Substitutions in a minibinder against endoribonuclease YbeY

The target is endoribonuclease YbeY from the Patescibacteria group.

Target sequence: MFKVEVNYQVKVKRLPQGLFKNAGRKLVKFLKLKKSFNLSVALVSPQAIRRLNKKYRGQDQVTDVLSFAKVNEIVICYQQAKKQAQERRQTVQKEMSFLFIHGFLHLLGYDDRTASGASKMNEITRRVTE

Starting binder sequence: QPKLTPEDLARDPVGSVRDFLKYGIRQGRPEAAGLEALSKVEAVQAALERRGAPESAQRRIRGAKRIVKTAIILQPDSEAELDALIAENAANAR

Modelled complex:
């Protein structure tokens, strides 16, 4: 069972129904995970994620995604995602799915602090979001 | 001292979590109160889903869950900060 709730804390053009649900189900299937998941996604302002990034990582700057395992929540900065989508010449929908999968992998314990870990996470994310 | 019962969450989920979280702040245990509230809110949400409760009831419990998760993440230090956080969350809902 995979459930995801989306919380809009900024104005967002409506995303396709089930965008994160579909991406999450693909990841669960790809990794052959056998447990249930009940996640939330919060779409927030640059100011909100900057405060969180400072509080939890000591970095007083905007970032694109943060994960909070205690509450099974992935926080995505919508404006930053839009900027990155434009820079990468891809849809906001694809960028949002990418950031969601990246955040979900972090909740699952994956780590991108090493080159090997980062490469593995990027390959999984590419395969799931294509 | 307030208790966060299934009956309270059925009657007024947002008000009940607000009062419970404020009590946690007054007792110097805001994170523990938040985690307890989350567990109780999630249990009620699951029960409402299992019985096919009206969408209005499910929406209200989801709103309470949002407040609790936000409080756990942001860790307001005062009742006034909690009230501001709840008001900001409602204003940002679009």
């Amino acid at each position: 069972m995979f459930k995801v709730e989306v919380n809009y804390q900024v104005k967002v053009k409506r995303l396709p129904q089930g965008l994160f649900k579909n991406a999450g189900r693909k990841l669960v299937k790809f990794l052959k995970l056998k447990k249930s998941f009940n996640l939330s996604v919060a779409l927030v302002s640059p100011q909100a994620i900057r405060r969180l990034n400072k509080k939890y990582r000591g970095q007083d700057q905007v970032t694109d995604v943060l994960s909070f395992a205690k509450v099974n929540e992935i926080v995505i900065c919508y404006q930053q995602a839009k900027k990155q989508a434009q820079e990468r010449r891809q849809t906001v929908q694809k960028e949002m799915s990418f950031l969601f999968i990246h955040g979900f992998l972090h909740l699952l314990g994956y780590d991108d602090r090493t080159a090997s870990g980062a490469s593995k996470m990027n390959e999984i994310t590419r395969r799931v979001t294509e | 001292q307030p208790k966060l019962t299934p009956e309270d969450l059925a009657r007024d989920p947002v008000g009940s979590v607000r009062d419970f979280l404020k009590y946690g702040i007054r007792q110097g245990r805001p994170e523990a109160a938040g985690l307890e509230a989350l567990s109780k809110v999630e249990a009620v949400q699951a029960a409402l889903e299992r019985r096919g409760a009206p969408e209005s009831a499910q929406r209200r419990i989801r709103g309470a869950k949002r407040i609790v998760k936000t409080a756990i993440i942001l860790q307001p230090d005062s009742e006034a900060e909690l009230d501001a956080l709840i008001a900001e969350n409602a204003a940002n809902a679009r």

All structures and binding outcomes here are computed predictions, with no affinity measurements behind them.

Step 1 changes the starting binder, the first template, from R to G at position 62 and Q to H at position 75. Predicted affinity decreases. In helix 4, R62 only grazes target E5, and glycine keeps no steady contact. Loop residue 75 trades packing against target K55 for a hydrogen bond, while binder R66 loses its salt bridge to target E73. Glycine may weaken the helix, but the two effects are not separated.

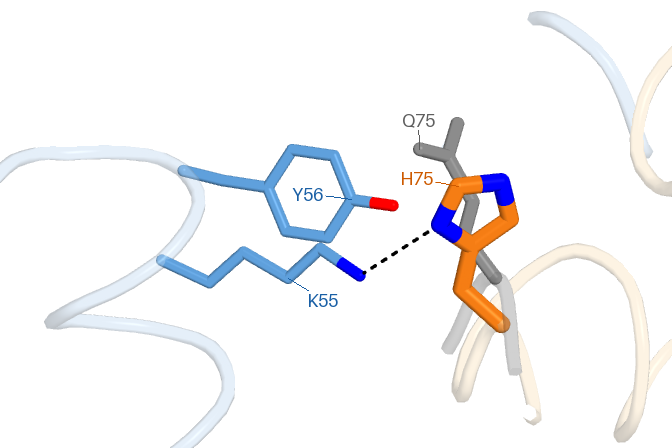
Q to H at position 75 near target K55 and Y56, with the old side chain gray, the new one orange and target residues blue, as in all close-ups. Throughout, dashed lines are the polar contacts of just the one model drawn; a bond that most other predictions lack is treated as absent in the text.

Step 2 substitutes I to K at position 72, and the result is a large predicted loss. In the template, I72 of helix 4 rests against target V71. The variant cannot be placed reliably on the target, plausibly because a charged side chain suits this hydrophobic contact poorly.

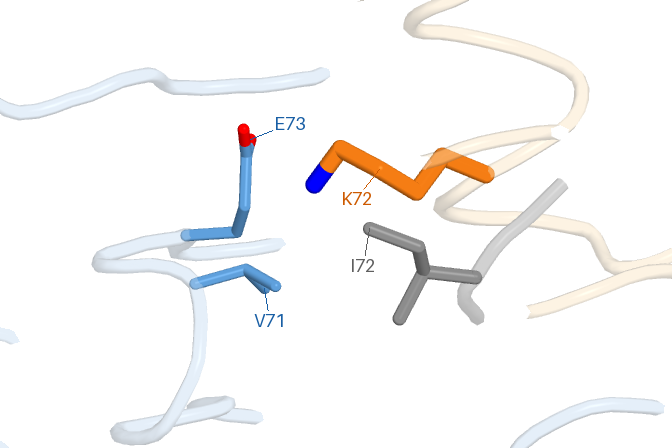
I to K at position 72, with target V71 and E73.

Step 3 pairs R to K at position 66 with R to A at position 94. The pair is predicted to be neutral. Lysine in helix 4 still packs against target N7 but lacks arginine's salt bridge to target E73, suggesting that the bridge is dispensable. At the binder's C terminus, alanine gives up only faint contact with target Y8 and K11.

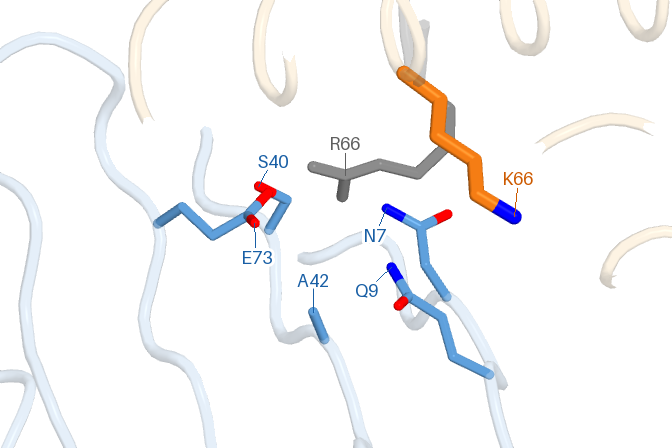
R to K at position 66, with target N7, Q9, S40, A42 and E73.

Step 4 makes K to R at position 69, Q to D at position 75 and N to L at position 89. Together they are expected to reduce affinity. In helix 4, R69 keeps lysine's hydrogen bond to the target V71 backbone and adds a salt bridge to target E73, but loses the hydrogen bond to target S40 and the packing on V71. Binder D75 pairs with target K55, and L89 in helix 5 packs against target Q9. Binder Q45 and N92 lose their contacts with target E5 and Q9, respectively. The new salt bridges apparently do not offset what is given up.

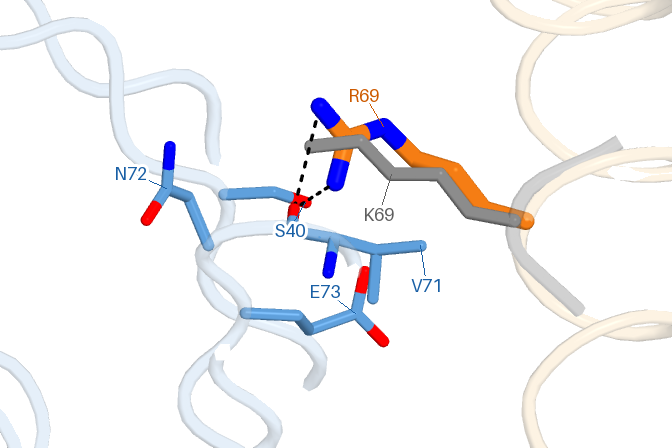
K to R at position 69, with target S40, V71, N72 and E73.

Step 5 introduces K to V at position 40 and Q to K at position 75. Predicted affinity increases, and the variant becomes the template. Position 40 in helix 3 has no steady target contact either way, and K75 lies against target K55 much as glutamine does, despite the shared positive charge. The contacts do not explain the gain.

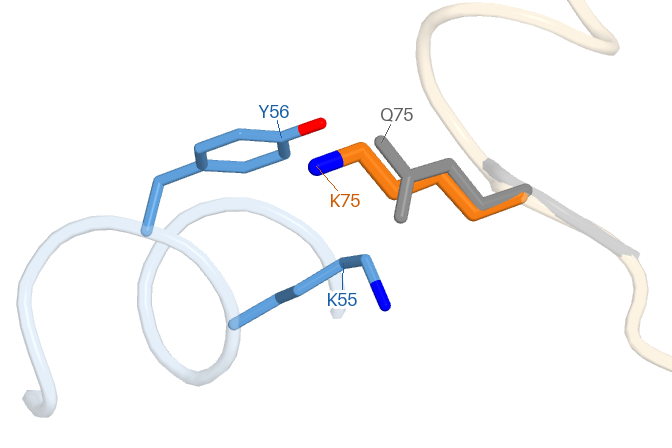
Q to K at position 75, with target K55 and Y56.

Step 6 combines I to V at position 72 with N to Q at position 89, for a predicted gain that is carried forward. Valine preserves the hydrophobic contact with target V71, and neighboring binder I73 picks up packing against target E73. Q89 comes just within reach of target N7 and Q9, where asparagine has no steady contact in this template. The smaller valine may let helix 4 settle better, though either substitution could be responsible.

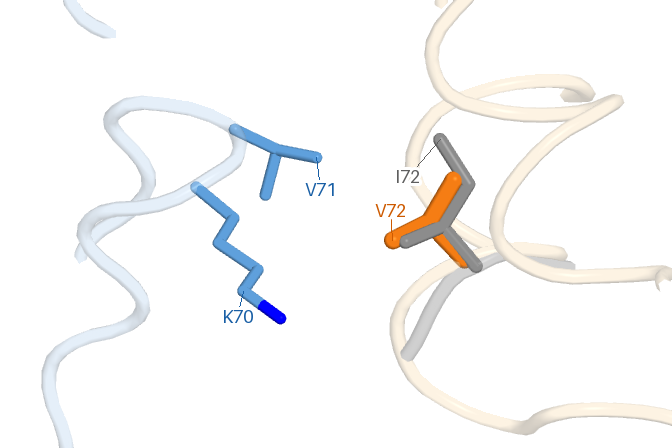
I to V at position 72, with target K70 and V71.

Step 7 tests K to L at position 65 and R to Y at position 66, which prove strongly deleterious in the prediction. Leucine in helix 4 loses lysine's salt bridge to target E5. Tyrosine stays against target N7 but cannot form a salt bridge with target E73. Binder Q45 also releases E5, while binder R62 pairs with it instead. Removing two neighboring positive charges opposite acidic residues is a likely cost.

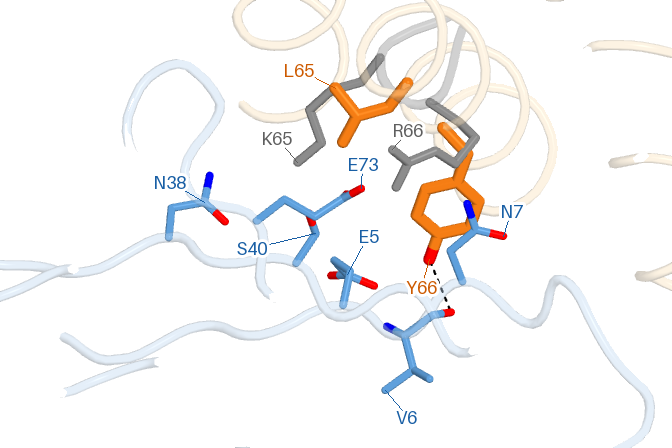
R to Y at position 66 and K to L at position 65, with target E5, V6, N7, N38, S40 and E73.

Step 8 brings A to E at position 47 and R to Q at position 66. Predicted affinity is essentially unchanged. Position 47 in helix 3 stays off the interface. Q66 retains packing against target N7 without the bridge to target E73, and binder N92 gains a hydrogen bond to the target Q9 backbone. As in step 3, that bridge seems optional.

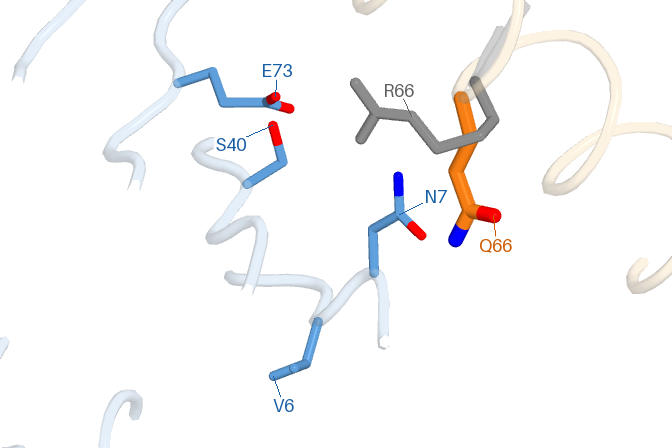
R to Q at position 66, with target V6, N7, S40 and E73.

Step 9 is Q to E at position 45, which is predicted to be neutral. This helix 3 residue exchanges a hydrogen bond with target E5 for a close approach of like charges. The expected repulsion has no evident cost, perhaps because solvent or nearby basic residues screen it.

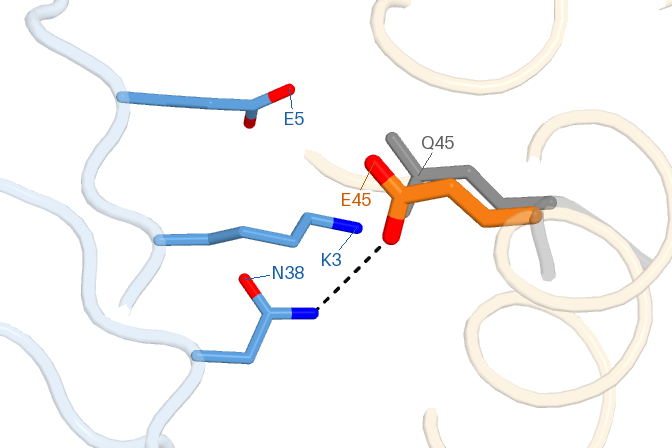
Q to E at position 45, with target K3, E5 and N38.

Step 10 substitutes L to Y at position 74. It is expected to enhance affinity and enters the template. Leucine in helix 4 only skims target L52 and K55, whereas tyrosine packs against R51 and L52 of that target helix. The larger ring probably covers nonpolar surface that leucine leaves open. Binder K75 now rests on target Y56, and binder Q89 and N92 hydrogen bond to target Q9.

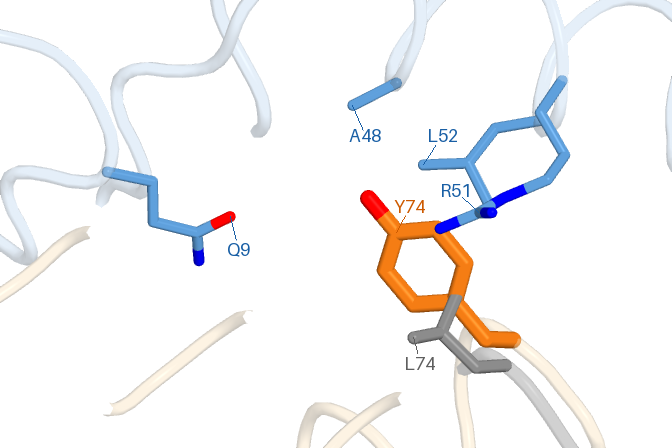
L to Y at position 74, with target Q9, A48, R51 and L52.

Step 11 makes I to F at position 73 and Y to V at position 74. Predicted affinity decreases sharply, and no dependable bound arrangement emerges. In the template, I73 nestles among target L52, F68, V71 and E73, and its backbone hydrogen bonds to target Y56. Phenylalanine may be too bulky for that pocket, while valine is probably too short to replace the tyrosine ring.

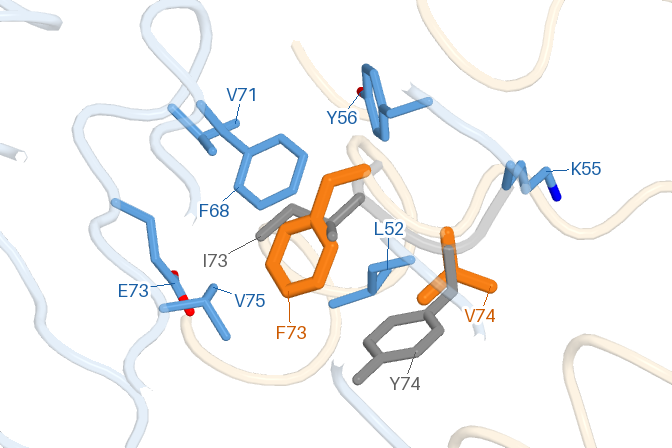
I to F at position 73 and Y to V at position 74, with target L52, K55, Y56, F68, V71, E73 and V75.

Step 12 tries R to Q at position 66 alone, and predicted affinity holds level. In this template arginine only packs against target N7, and glutamine does the same, so the position evidently need not be charged. The hydrogen bond from binder Q89 to target Q9 disappears without apparent penalty.

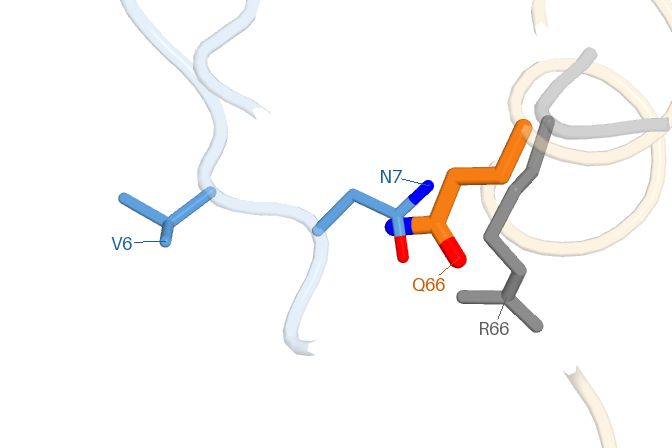
R to Q at position 66, with target V6 and N7.

Step 13 changes Q to M at position 1, with neither a predicted gain nor a loss. The binder's N terminus has no steady target contact before or after. Binder Q89 again loses its hydrogen bond to target Q9, which suggests a marginal interaction.

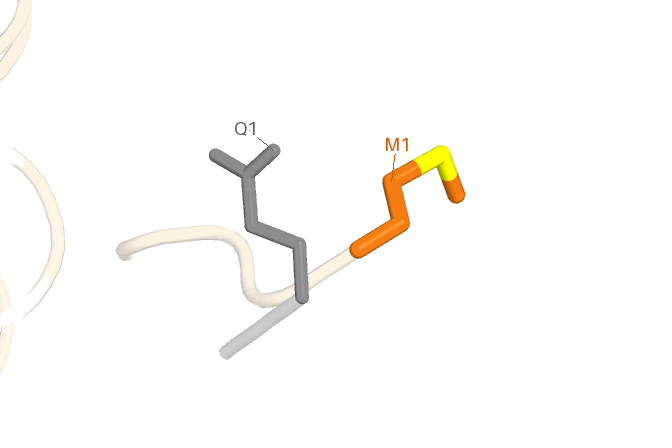
Q to M at position 1, with no target residue close enough to draw.

Step 14 combines R to L at position 66, Y to M at position 74 and Q to R at position 89. The predicted loss is large. L66 still meets target N7, and R89 keeps glutamine's contacts with target Q9, although binder N92 loses its hydrogen bond there. M74 holds target L52 and gains a backbone hydrogen bond to target K55, but leaves target R51. Losing the ring may matter, as may placing leucine in a polar setting.

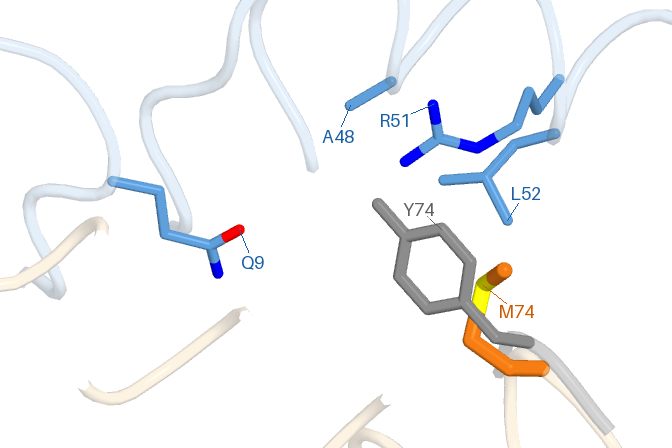
Y to M at position 74, with target Q9, A48, R51 and L52.

Step 15 introduces L to W at position 38, R to T at position 66 and K to Y at position 69. The set is predicted to be strongly deleterious, and the binder's placement becomes uncertain. In the template, L38 of helix 3 and K69 both pack against target V71, and R66 meets target N7. Two large rings may crowd V71, and tyrosine is unlikely to reproduce lysine's hydrogen bonds to target S40 and the V71 backbone.

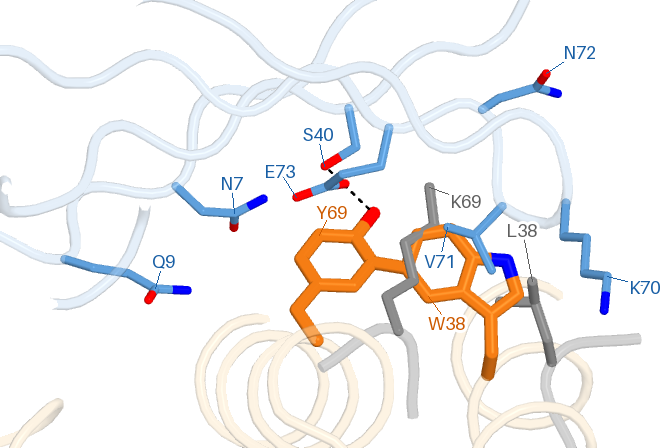
K to Y at position 69 and L to W at position 38, with target N7, Q9, S40, K70, V71, N72 and E73.

Step 16 substitutes G to N at position 63, leaving predicted affinity about the same. Although the position lies in helix 4, neither residue makes steady contact with the target, which probably explains the tolerance.

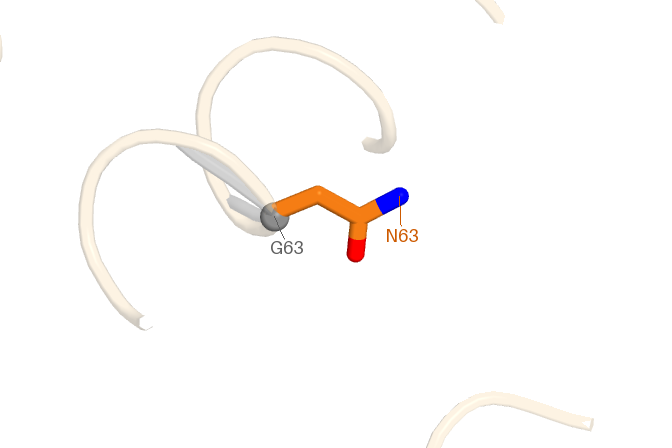
G to N at position 63, with no target residue close enough to draw.

Step 17 joins G to N at position 63 with Y to L at position 74 and Q to E at position 89. Predicted affinity decreases. Leucine gives up the ring's packing on target R51 and L52, keeping only a light touch on target L52 and K55. Binder E89 and N92 largely withdraw from target Q9. N63 is neutral alone and this reverses step 10, so position 74 is the likeliest cause, though E89 may contribute.

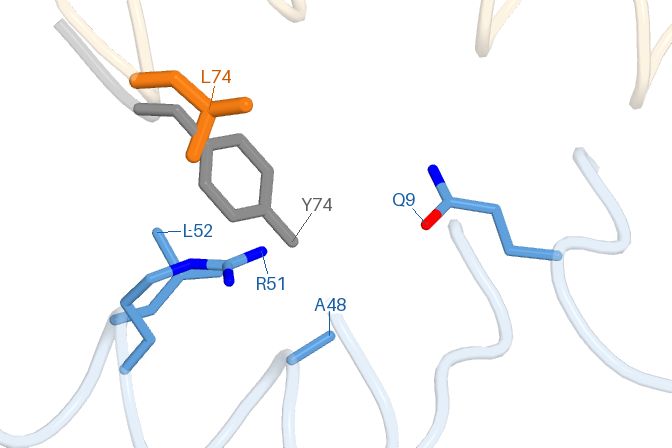
Y to L at position 74, with target Q9, A48, R51 and L52.

Step 18 makes R to Q at position 51, K to R at position 65 and P to V at position 76. The combination is predicted to be beneficial and becomes the template. Binder positions 51, in helix 3, and 76, in a loop, remain off the interface. R65 keeps the salt bridge to target E5 and adds a hydrogen bond to target N38, as its broad guanidinium group allows. Binder R62 also pairs with E5, while hydrogen bonds from binder Q45, Q89 and N92 lapse. R65 is a plausible source of the gain, but is not tested alone.

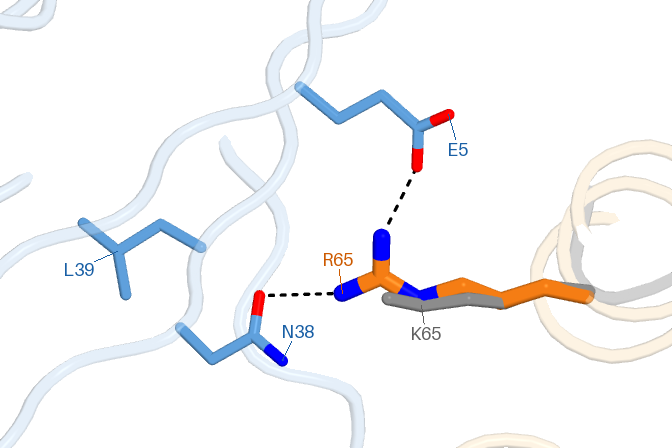
K to R at position 65, with target E5, N38 and L39.

Step 19 tests E to R at position 49, K to G at position 69 and I to V at position 73. They are expected to reduce affinity greatly. In helix 3, R49 hydrogen bonds to target N38 but replaces a salt bridge to target K3 with like charges in proximity. Glycine removes lysine's contacts with target S40 and V71, and V73 stays in its pocket but no longer reaches V71. Binder R65 shifts from target E5 and N38 to the V71 backbone. Several anchors go at once, so the cost cannot be apportioned.

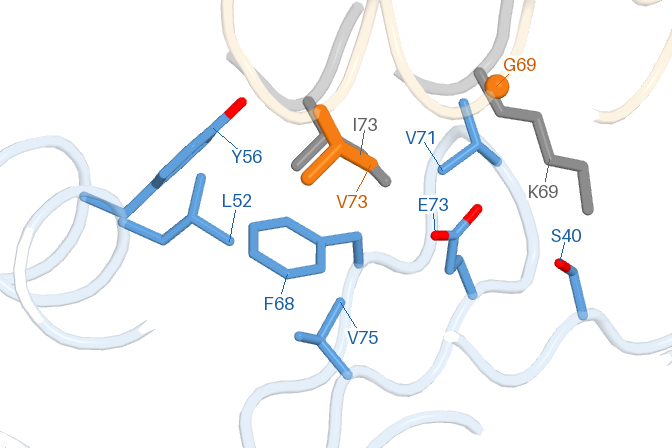
I to V at position 73 and K to G at position 69, with target S40, L52, Y56, F68, V71, E73 and V75.

The best design is the template from step 18. It carries V40, Q51, R65, V72, Y74, K75, V76 and Q89, has a confidently modelled interface, and is far superior to the start in predicted affinity.

Final binder sequence: QPKLTPEDLARDPVGSVRDFLKYGIRQGRPEAAGLEALSVVEAVQAALERQGAPESAQRRIRGARRIVKTAVIYKVDSEAELDALIAEQAANAR

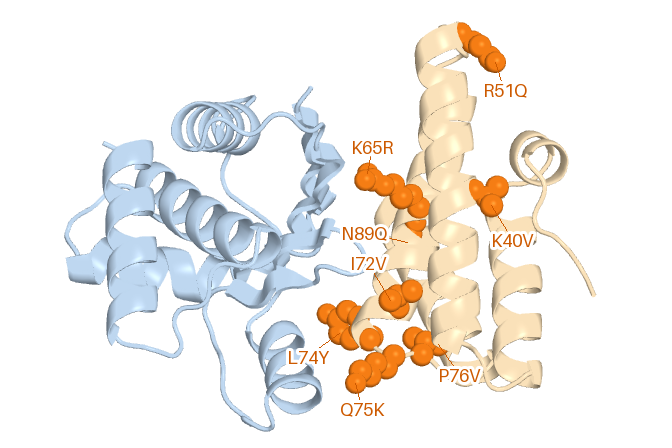
The whole final complex, with the target pale blue, the binder pale orange and side chains that differ from the start as orange spheres.

Against this target, the predictions favor a hydrophobic core built on binder helix 4. Isoleucine at position 73 fills the pocket around target L52, F68 and V71, with a compact aliphatic residue at 72 and leucine at 38 also against V71. Tyrosine at 74 covers target R51 and L52, and is the one gain traced to a single substitution.

Around that core, they favor complementary polar groups: lysine at binder position 69 for target S40 and the V71 backbone, and arginines at 62 and 65 for target E5, the latter also reaching N38. Binder E49 and E31 pair with target K3 and K70, though E31 is never varied. Position 66 accepts arginine, lysine or glutamine against target N7, and positions 1, 45 and 63 tolerate the substitutions tried.

The predictions disfavor lysine at binder position 72. With less certainty, because these changes come in combinations, they also disfavor smaller nonaromatic residues at 74, replacing I73 or K69, a bulky ring at 38, leucine at 65 and charge reversal at 49.